# Minibinder edits against a DUF1330 domain-containing protein

The target was a DUF1330 domain-containing protein from Gammaproteobacteria, possibly a single domain of it.

Target sequence: MDVLNQLYPSDSQMDRLKNSPNSGEIHLLNLFKFREQAEYADGRESTLTGREAYDLYGQPMANILKKYGAEVVFYSEITGLILGQVDDLWDSFVIVKYPSRKALLEMTSSEEFKALSIHREAGLAGQLNIETKAP

The site comprised a stretch near the target's N-terminus, an acidic loop and a helical patch. The binder, a 67-residue minibinder, met it mainly through its second and third helices.

Starting binder sequence: SAEEAEREALFAEADVLLARIKGLNSADFDQFSFFKDTLRKEGAPPKQLRRFVKALRRYADEFQRQQ

In silico complex, binder last:
Amino acid sequence: MDVLNQLYPSDSQMDRLKNSPNSGEIHLLNLFKFREQAEYADGRESTLTGREAYDLYGQPMANILKKYGAEVVFYSEITGLILGQVDDLWDSFVIVKYPSRKALLEMTSSEEFKALSIHREAGLAGQLNIETKAP
Amino acid sequence: SAEEAEREALFAEADVLLARIKGLNSADFDQFSFFKDTLRKEGAPPKQLRRFVKALRRYADEFQRQQ
């Protein structure tokens, strides 16, 4: 199974969200792969690790999520496989609950999110963001 | 001044690279445009702008290879 970690959705992935924004409650599983050292897209120099830079994004995100009716449900470090194999295992994951795809779209379009995303991009080598819905 | 001329040349190059990214991915374009506008507003020095343009070029080139 081929895996491509990315930092931004494709146009087709984004269109899927925009075309059906009133989804009801969704849980997003985020699987993270961190850079060893932060790499800032705006050219600033940094001595932070990728994880340390990501935390500059992640810590204030709790308050931003609340503004859009969202919250972190569960967060943990990935320490190994009990069963299965992948070429490159993710470092950690978070499950974030949103009241709808619309809430996700509004949050990610906001200037406050965009201002913090410099730290997210500096810290992440890439991720998967997997939409789930409780049965 | 020479510094101002270099800054404007770097922003012009960034705009060309952003046009390429816009044709490939709108979300990336929106985010990198926000970074550029912030750098302009904050008066980023030429060294930082050269690094930004280099990162932007690498990203645009890498994204095209994946298409």

All structures and effects on binding were computed, not measured. Each trial was compared with its parent, the best design up to that point.

## 1. Phe32Tyr

Phe32Tyr came out level with the parent in the prediction and was not kept. In binder helix 2, Phe32 rested against target Glu121. Tyrosine added a hydrogen bond to that glutamate and touched target Ala41, without evident benefit.

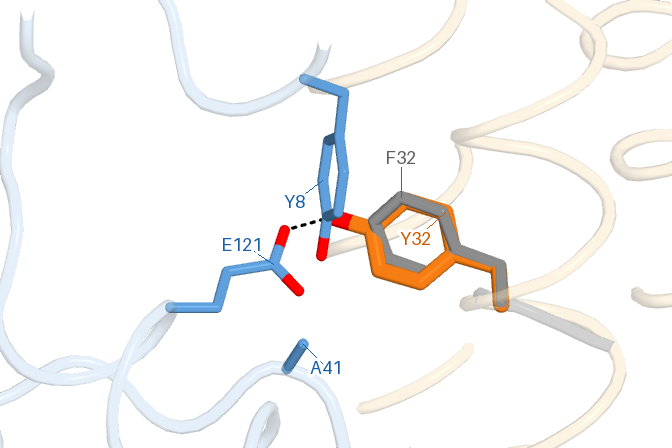
Phe32Tyr, with the old side chain in gray, the new one in orange, and target Tyr8, Ala41 and Glu121 in blue. Each close-up shows one of several predicted models, with close polar atoms joined by dashes; only those that persist from model to model count as bonds in the text.

## 2. Gln48Trp

Gln48Trp fell far behind in the prediction. From binder helix 3, the glutamine had hydrogen-bonded to the backbone of target Asp42 and lain against target Gly43 and Arg44. The variant could not be placed reliably; a bulky indole may have fitted poorly against this loop.

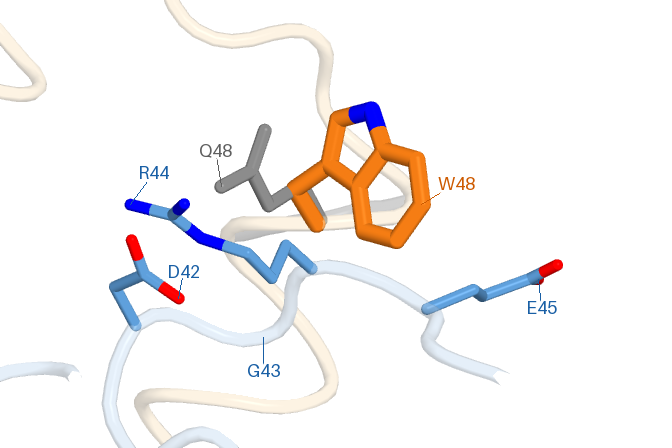
Gln48Trp overlaid on the parent's pose, beside target Asp42, Gly43, Arg44 and Glu45.

## 3. Gln31Arg

The prediction left Gln31Arg about even, so the parent stayed. In binder helix 2, arginine traded a hydrogen bond to the backbone of target Lys114 for a salt bridge with target Glu121. Nearby binder residues lost contacts with target Tyr8 and Pro9, perhaps offsetting the new charge pair.

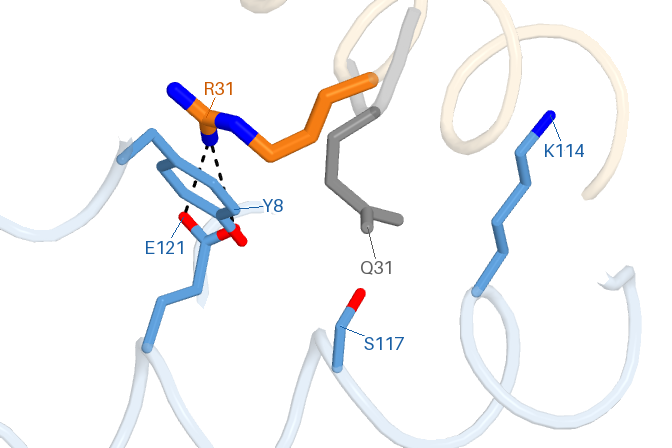
Gln31Arg with target Tyr8, Lys114, Ser117 and Glu121.

## 4. Tyr59Lys

Tyr59Lys came out far ahead in the prediction and became the parent. In binder helix 3, tyrosine had only grazed target Tyr8, and lysine merely brushed target Tyr8 and Glu121. Binder Phe32 gained contact with target Tyr8, and binder Ala55 with target Ala41, but these small changes did not explain so large a gain.

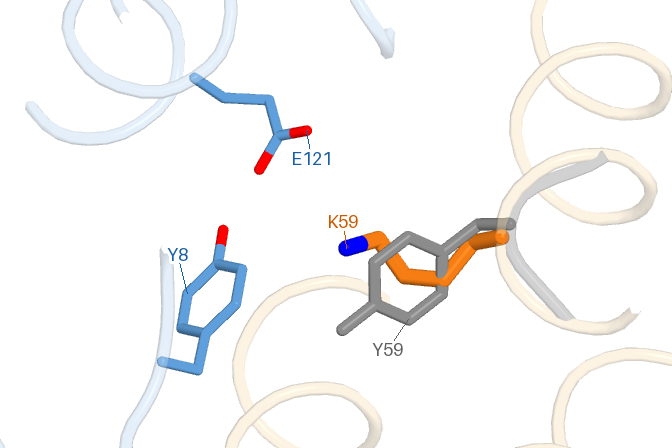
Tyr59Lys with target Tyr8 and Glu121.

## 5. Phe32Leu, Phe34Met and Arg51Ala

Together, Phe32Leu, Phe34Met and Arg51Ala landed far behind in the prediction, with no dependable pose. Binder Phe32 had touched target Tyr8, Ala41 and Glu121, while binder Phe34 covered target Glu111, Lys114 and Ala115. In binder helix 3, Arg51 had hydrogen-bonded to the acidic loop's backbone and paired with target Glu45. Losing either ring or the arginine could have contributed.

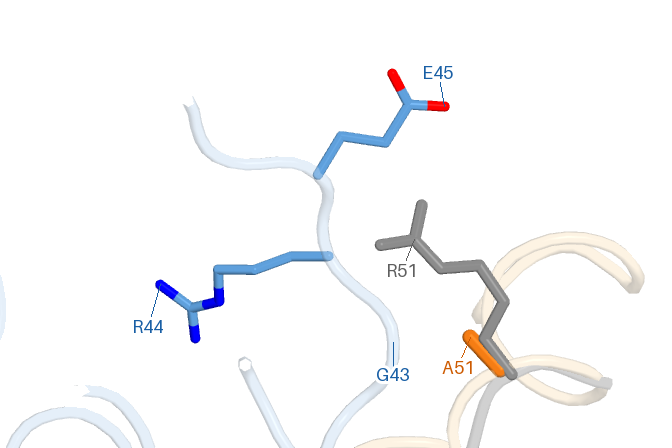
Arg51Ala overlaid on the parent's pose, beside target Gly43, Arg44 and Glu45.

## 6. Gln31Trp

Gln31Trp put the design far behind in the prediction. The indole reached target Phe113 and Ser117 but gave up the hydrogen bond to the backbone of target Lys114. Binder Phe34 lost target Glu111 and Ala115, and binder Phe32 lost target Tyr8, suggesting that the extra bulk dislodged its neighbors.

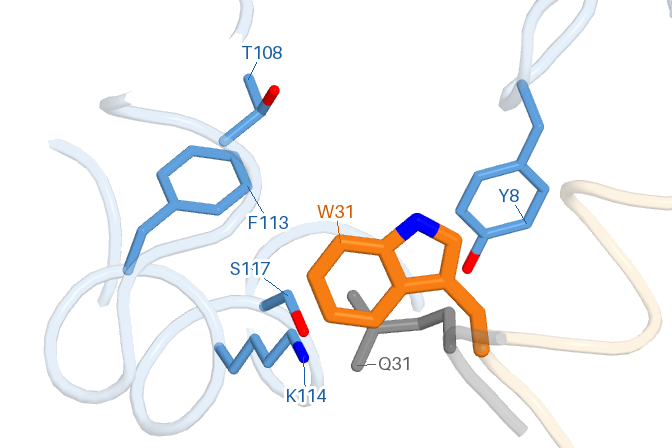
Gln31Trp with target Tyr8, Phe113, Lys114 and Ser117.

## 7. Phe32Tyr

Repeated on the Lys59 parent, Phe32Tyr again drew level in the prediction and was set aside. It gained the hydrogen bond to target Glu121 but lost contact with target Tyr8, possibly an even exchange.

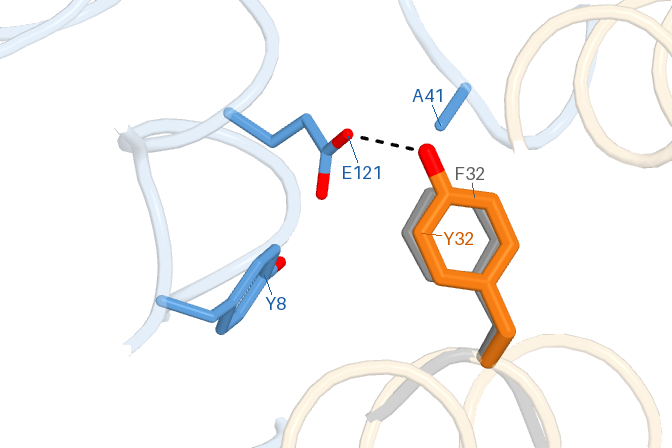
Phe32Tyr with target Tyr8, Ala41 and Glu121.

## 8. Phe35His

Phe35His made little predicted difference and was not retained. In binder helix 2, phenylalanine had contacted target Ala41, Ser117 and Ile118. Histidine kept only the last and hydrogen-bonded to target Glu121, while binder Gln31 gained a hydrogen bond to target Tyr8. These polar gains may have balanced packing lost here and at binder Phe32.

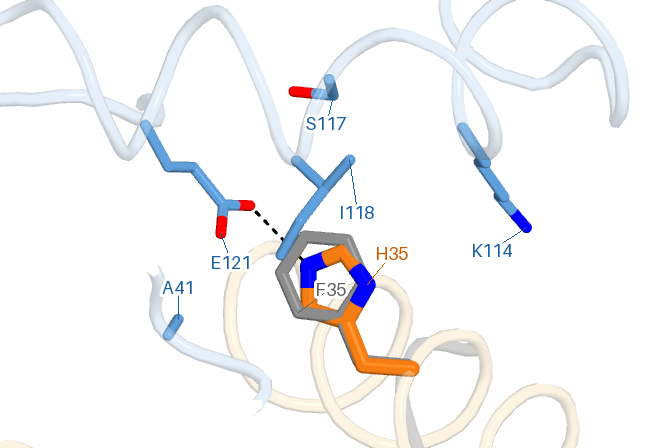
Phe35His with target Ala41, Ser117, Ile118 and Glu121.

## 9. Phe52Tyr

Phe52Tyr roughly tied in the prediction, leaving the parent unchanged. Either ring, projecting from binder helix 3, sat against target Asp42, and the hydroxyl found no partner on the target.

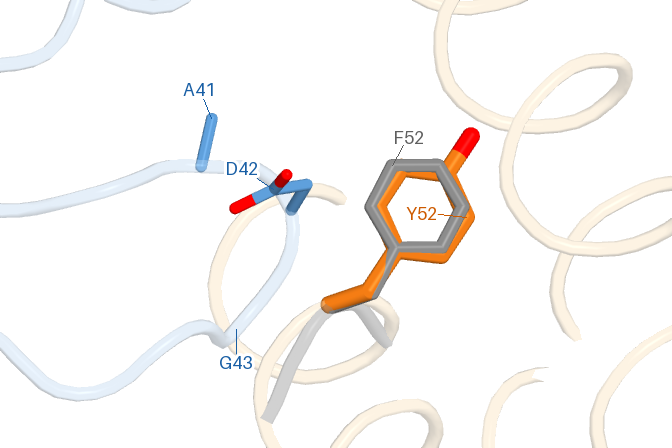
Phe52Tyr with target Ala41, Asp42 and Gly43.

## 10. Asp28Glu, Phe32Tyr and Leu39Tyr

The prediction placed Asp28Glu, Phe32Tyr and Leu39Tyr, combined in binder helix 2, far behind. The longer Glu28 brought its negative charge near target Glu121, while binder Tyr39 touched target Asp42 as leucine had. Binder Lys47 lost its salt bridge to target Glu45, and binder Gln48 its hydrogen bond to the loop. Repulsion and a loosened loop may have outweighed gains such as a salt bridge between binder Lys59 and target Glu121. Phe32Tyr alone had been neutral, but the other edits were not separated.

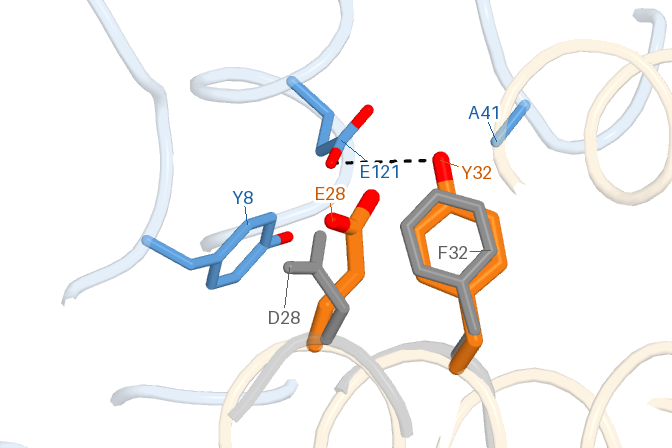
Phe32Tyr and Asp28Glu with target Tyr8, Ala41 and Glu121.

## 11. Phe32Tyr, Phe35Ile and Ala55Tyr

With Phe32Tyr, Phe35Ile and Ala55Tyr, the design came out ahead in the prediction and became the parent. In binder helix 3, Ala55 had touched only target Ala41; tyrosine also reached target Glu39, Tyr40 and Glu121. Both new tyrosines hydrogen-bonded to target Glu121, whose carboxylate was a natural acceptor for their hydroxyls. Binder Ile35 sat against target Asp42 and Ile118, while binder Arg51 lost its salt bridge. Broader coverage plausibly helped, although no single edit could be credited.

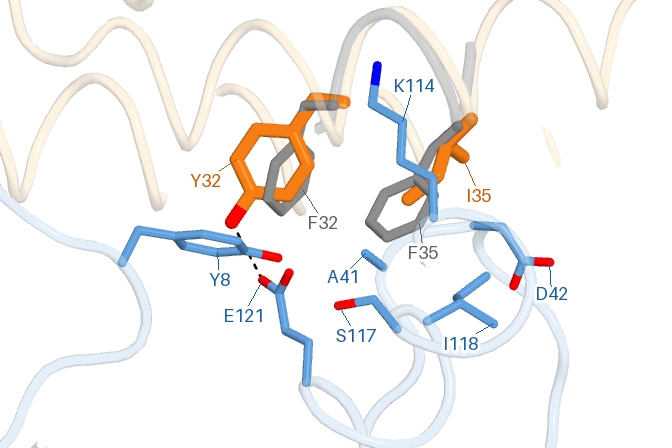
Phe35Ile and Phe32Tyr with target Tyr8, Ala41, Asp42, Ile118 and Glu121.

## 12. Tyr32Ile

Tyr32Ile came out behind in the prediction. Isoleucine lost the hydrogen bond to target Glu121 and made no lasting contact, while binder Tyr55 lost packing against target Glu39 and Glu121. Since phenylalanine and tyrosine had been interchangeable earlier, the ring's reach probably mattered more than its hydroxyl.

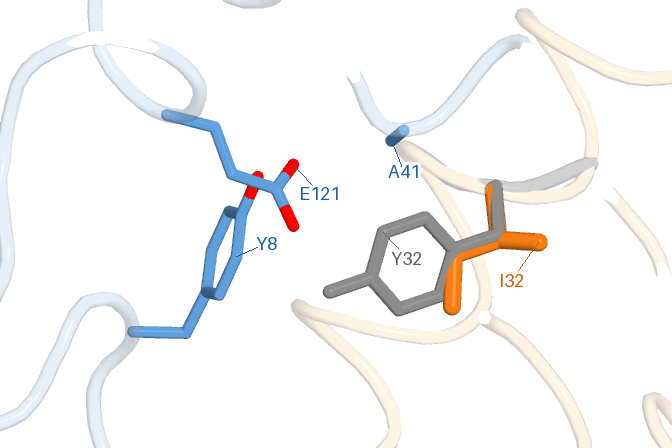
Tyr32Ile with target Tyr8, Ala41 and Glu121.

## 13. Asp28Ala

Asp28Ala moved ahead in the prediction and was carried forward. Alanine preserved the contact with target Tyr8, and binder Lys59 no longer sat near the similarly charged target Arg35. Removing the carboxylate may also have eased repulsion from target Glu121, which acidic side chains here had approached in trials 10 and 12.

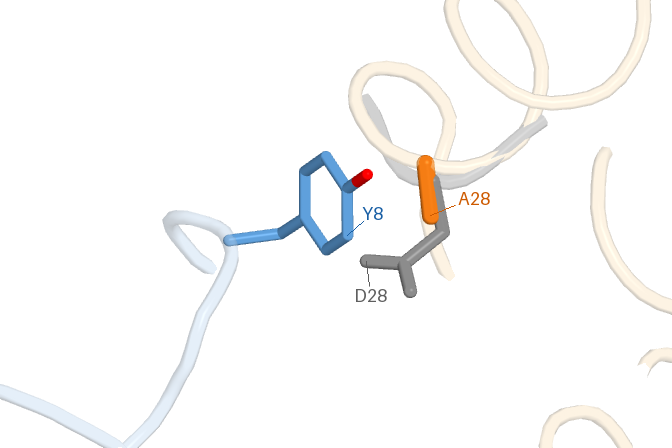
Asp28Ala with target Tyr8.

## 14. Leu39Lys, Gln48Tyr and Tyr55Ile

Leu39Lys, Gln48Tyr and Tyr55Ile together finished behind in the prediction. Binder Lys39 gained a hydrogen bond to the backbone of target Asp42, while binder Tyr48 lost glutamine's bond there. The smaller Ile55 reached only target Ala41, giving up target Glu39 and Glu121. Binder Lys47 and Arg58 lost salt bridges, although Arg51 regained one. The setback could not be assigned to one edit.

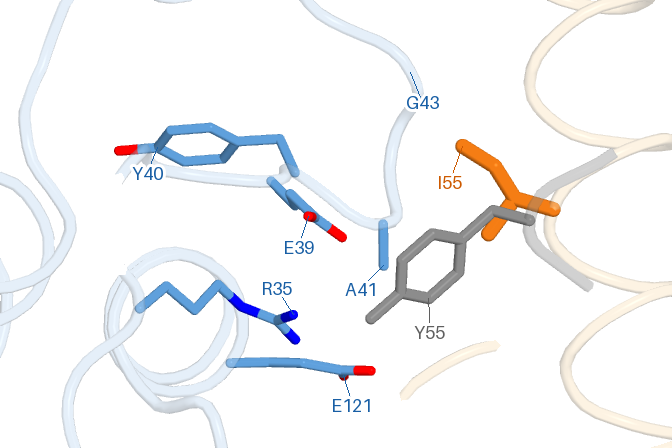
Tyr55Ile with target Glu39, Tyr40, Ala41 and Glu121.

## 15. Gly23Pro

Gly23Pro stayed level in the prediction and was not adopted. In binder helix 1, glycine had no persistent target contact and proline only skimmed target Asp11, probably too little to matter.

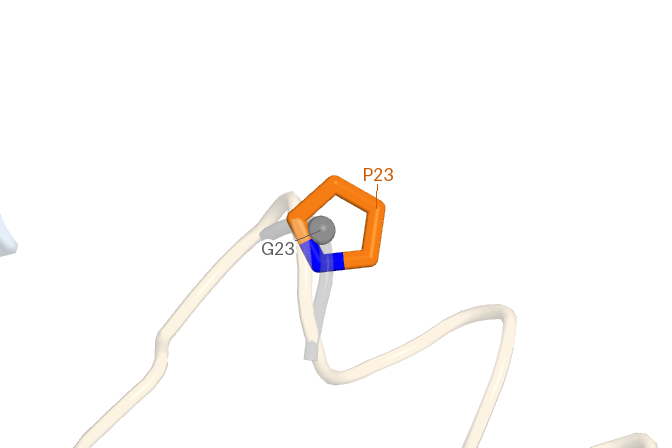
Gly23Pro, with no target residue close enough to show.

## 16. Ala2Pro

Ala2Pro came out neither ahead nor behind in the prediction, so the parent stood. At the start of binder helix 1, neither side chain engaged the target consistently.

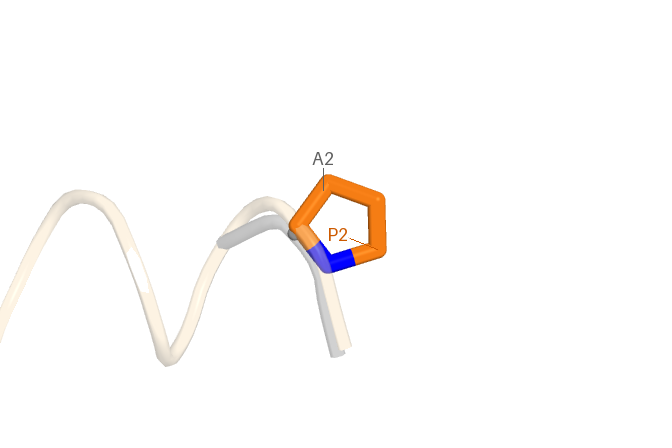
Ala2Pro, with no target residue near enough to draw.

## What the predictions favored

The best design came from trial 13 and finished far ahead of the start in the prediction. It carried Asp28Ala, Phe32Tyr, Phe35Ile, Ala55Tyr and Tyr59Lys, and its interface was modelled with confidence.

Final binder sequence: SAEEAEREALFAEADVLLARIKGLNSAAFDQYSFIKDTLRKEGAPPKQLRRFVKYLRRKADEFQRQQ

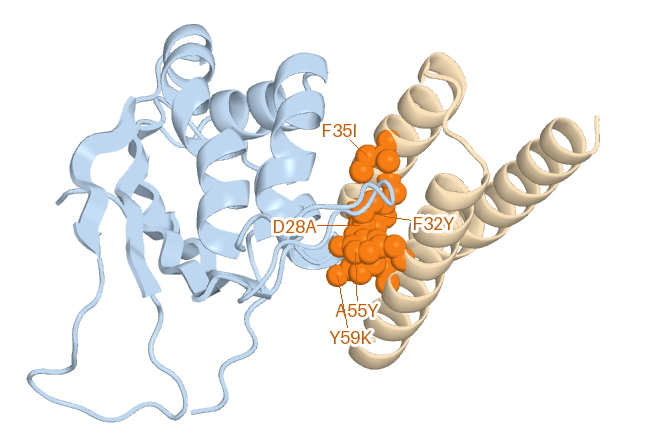
The final complex, with the target in pale blue, the binder in pale orange, and side chains differing from the start as orange spheres.

The predictions favored an aromatic ring at binder position 32 and, within a combined edit, tyrosine at 55, both meeting target Glu121. Binder Gln31 and Phe34 held the helical patch around target Lys114, while position 35 accommodated several side chains against target Ile118. Binder residues 25 to 28 met the target's N-terminal stretch, with small, neutral alanine preferred at 28. Lysine was strongly preferred to tyrosine at binder position 59, for unclear reasons.

Along the acidic loop, the favored design kept backbone hydrogen bonds from binder Gln48 and Arg51, with binder Lys47 and Arg58 pairing with target Glu45 and Glu39, respectively. On the binder, the predictions argued against tryptophan at 31 or 48, negative charge at 28, and removal of the ring at 32.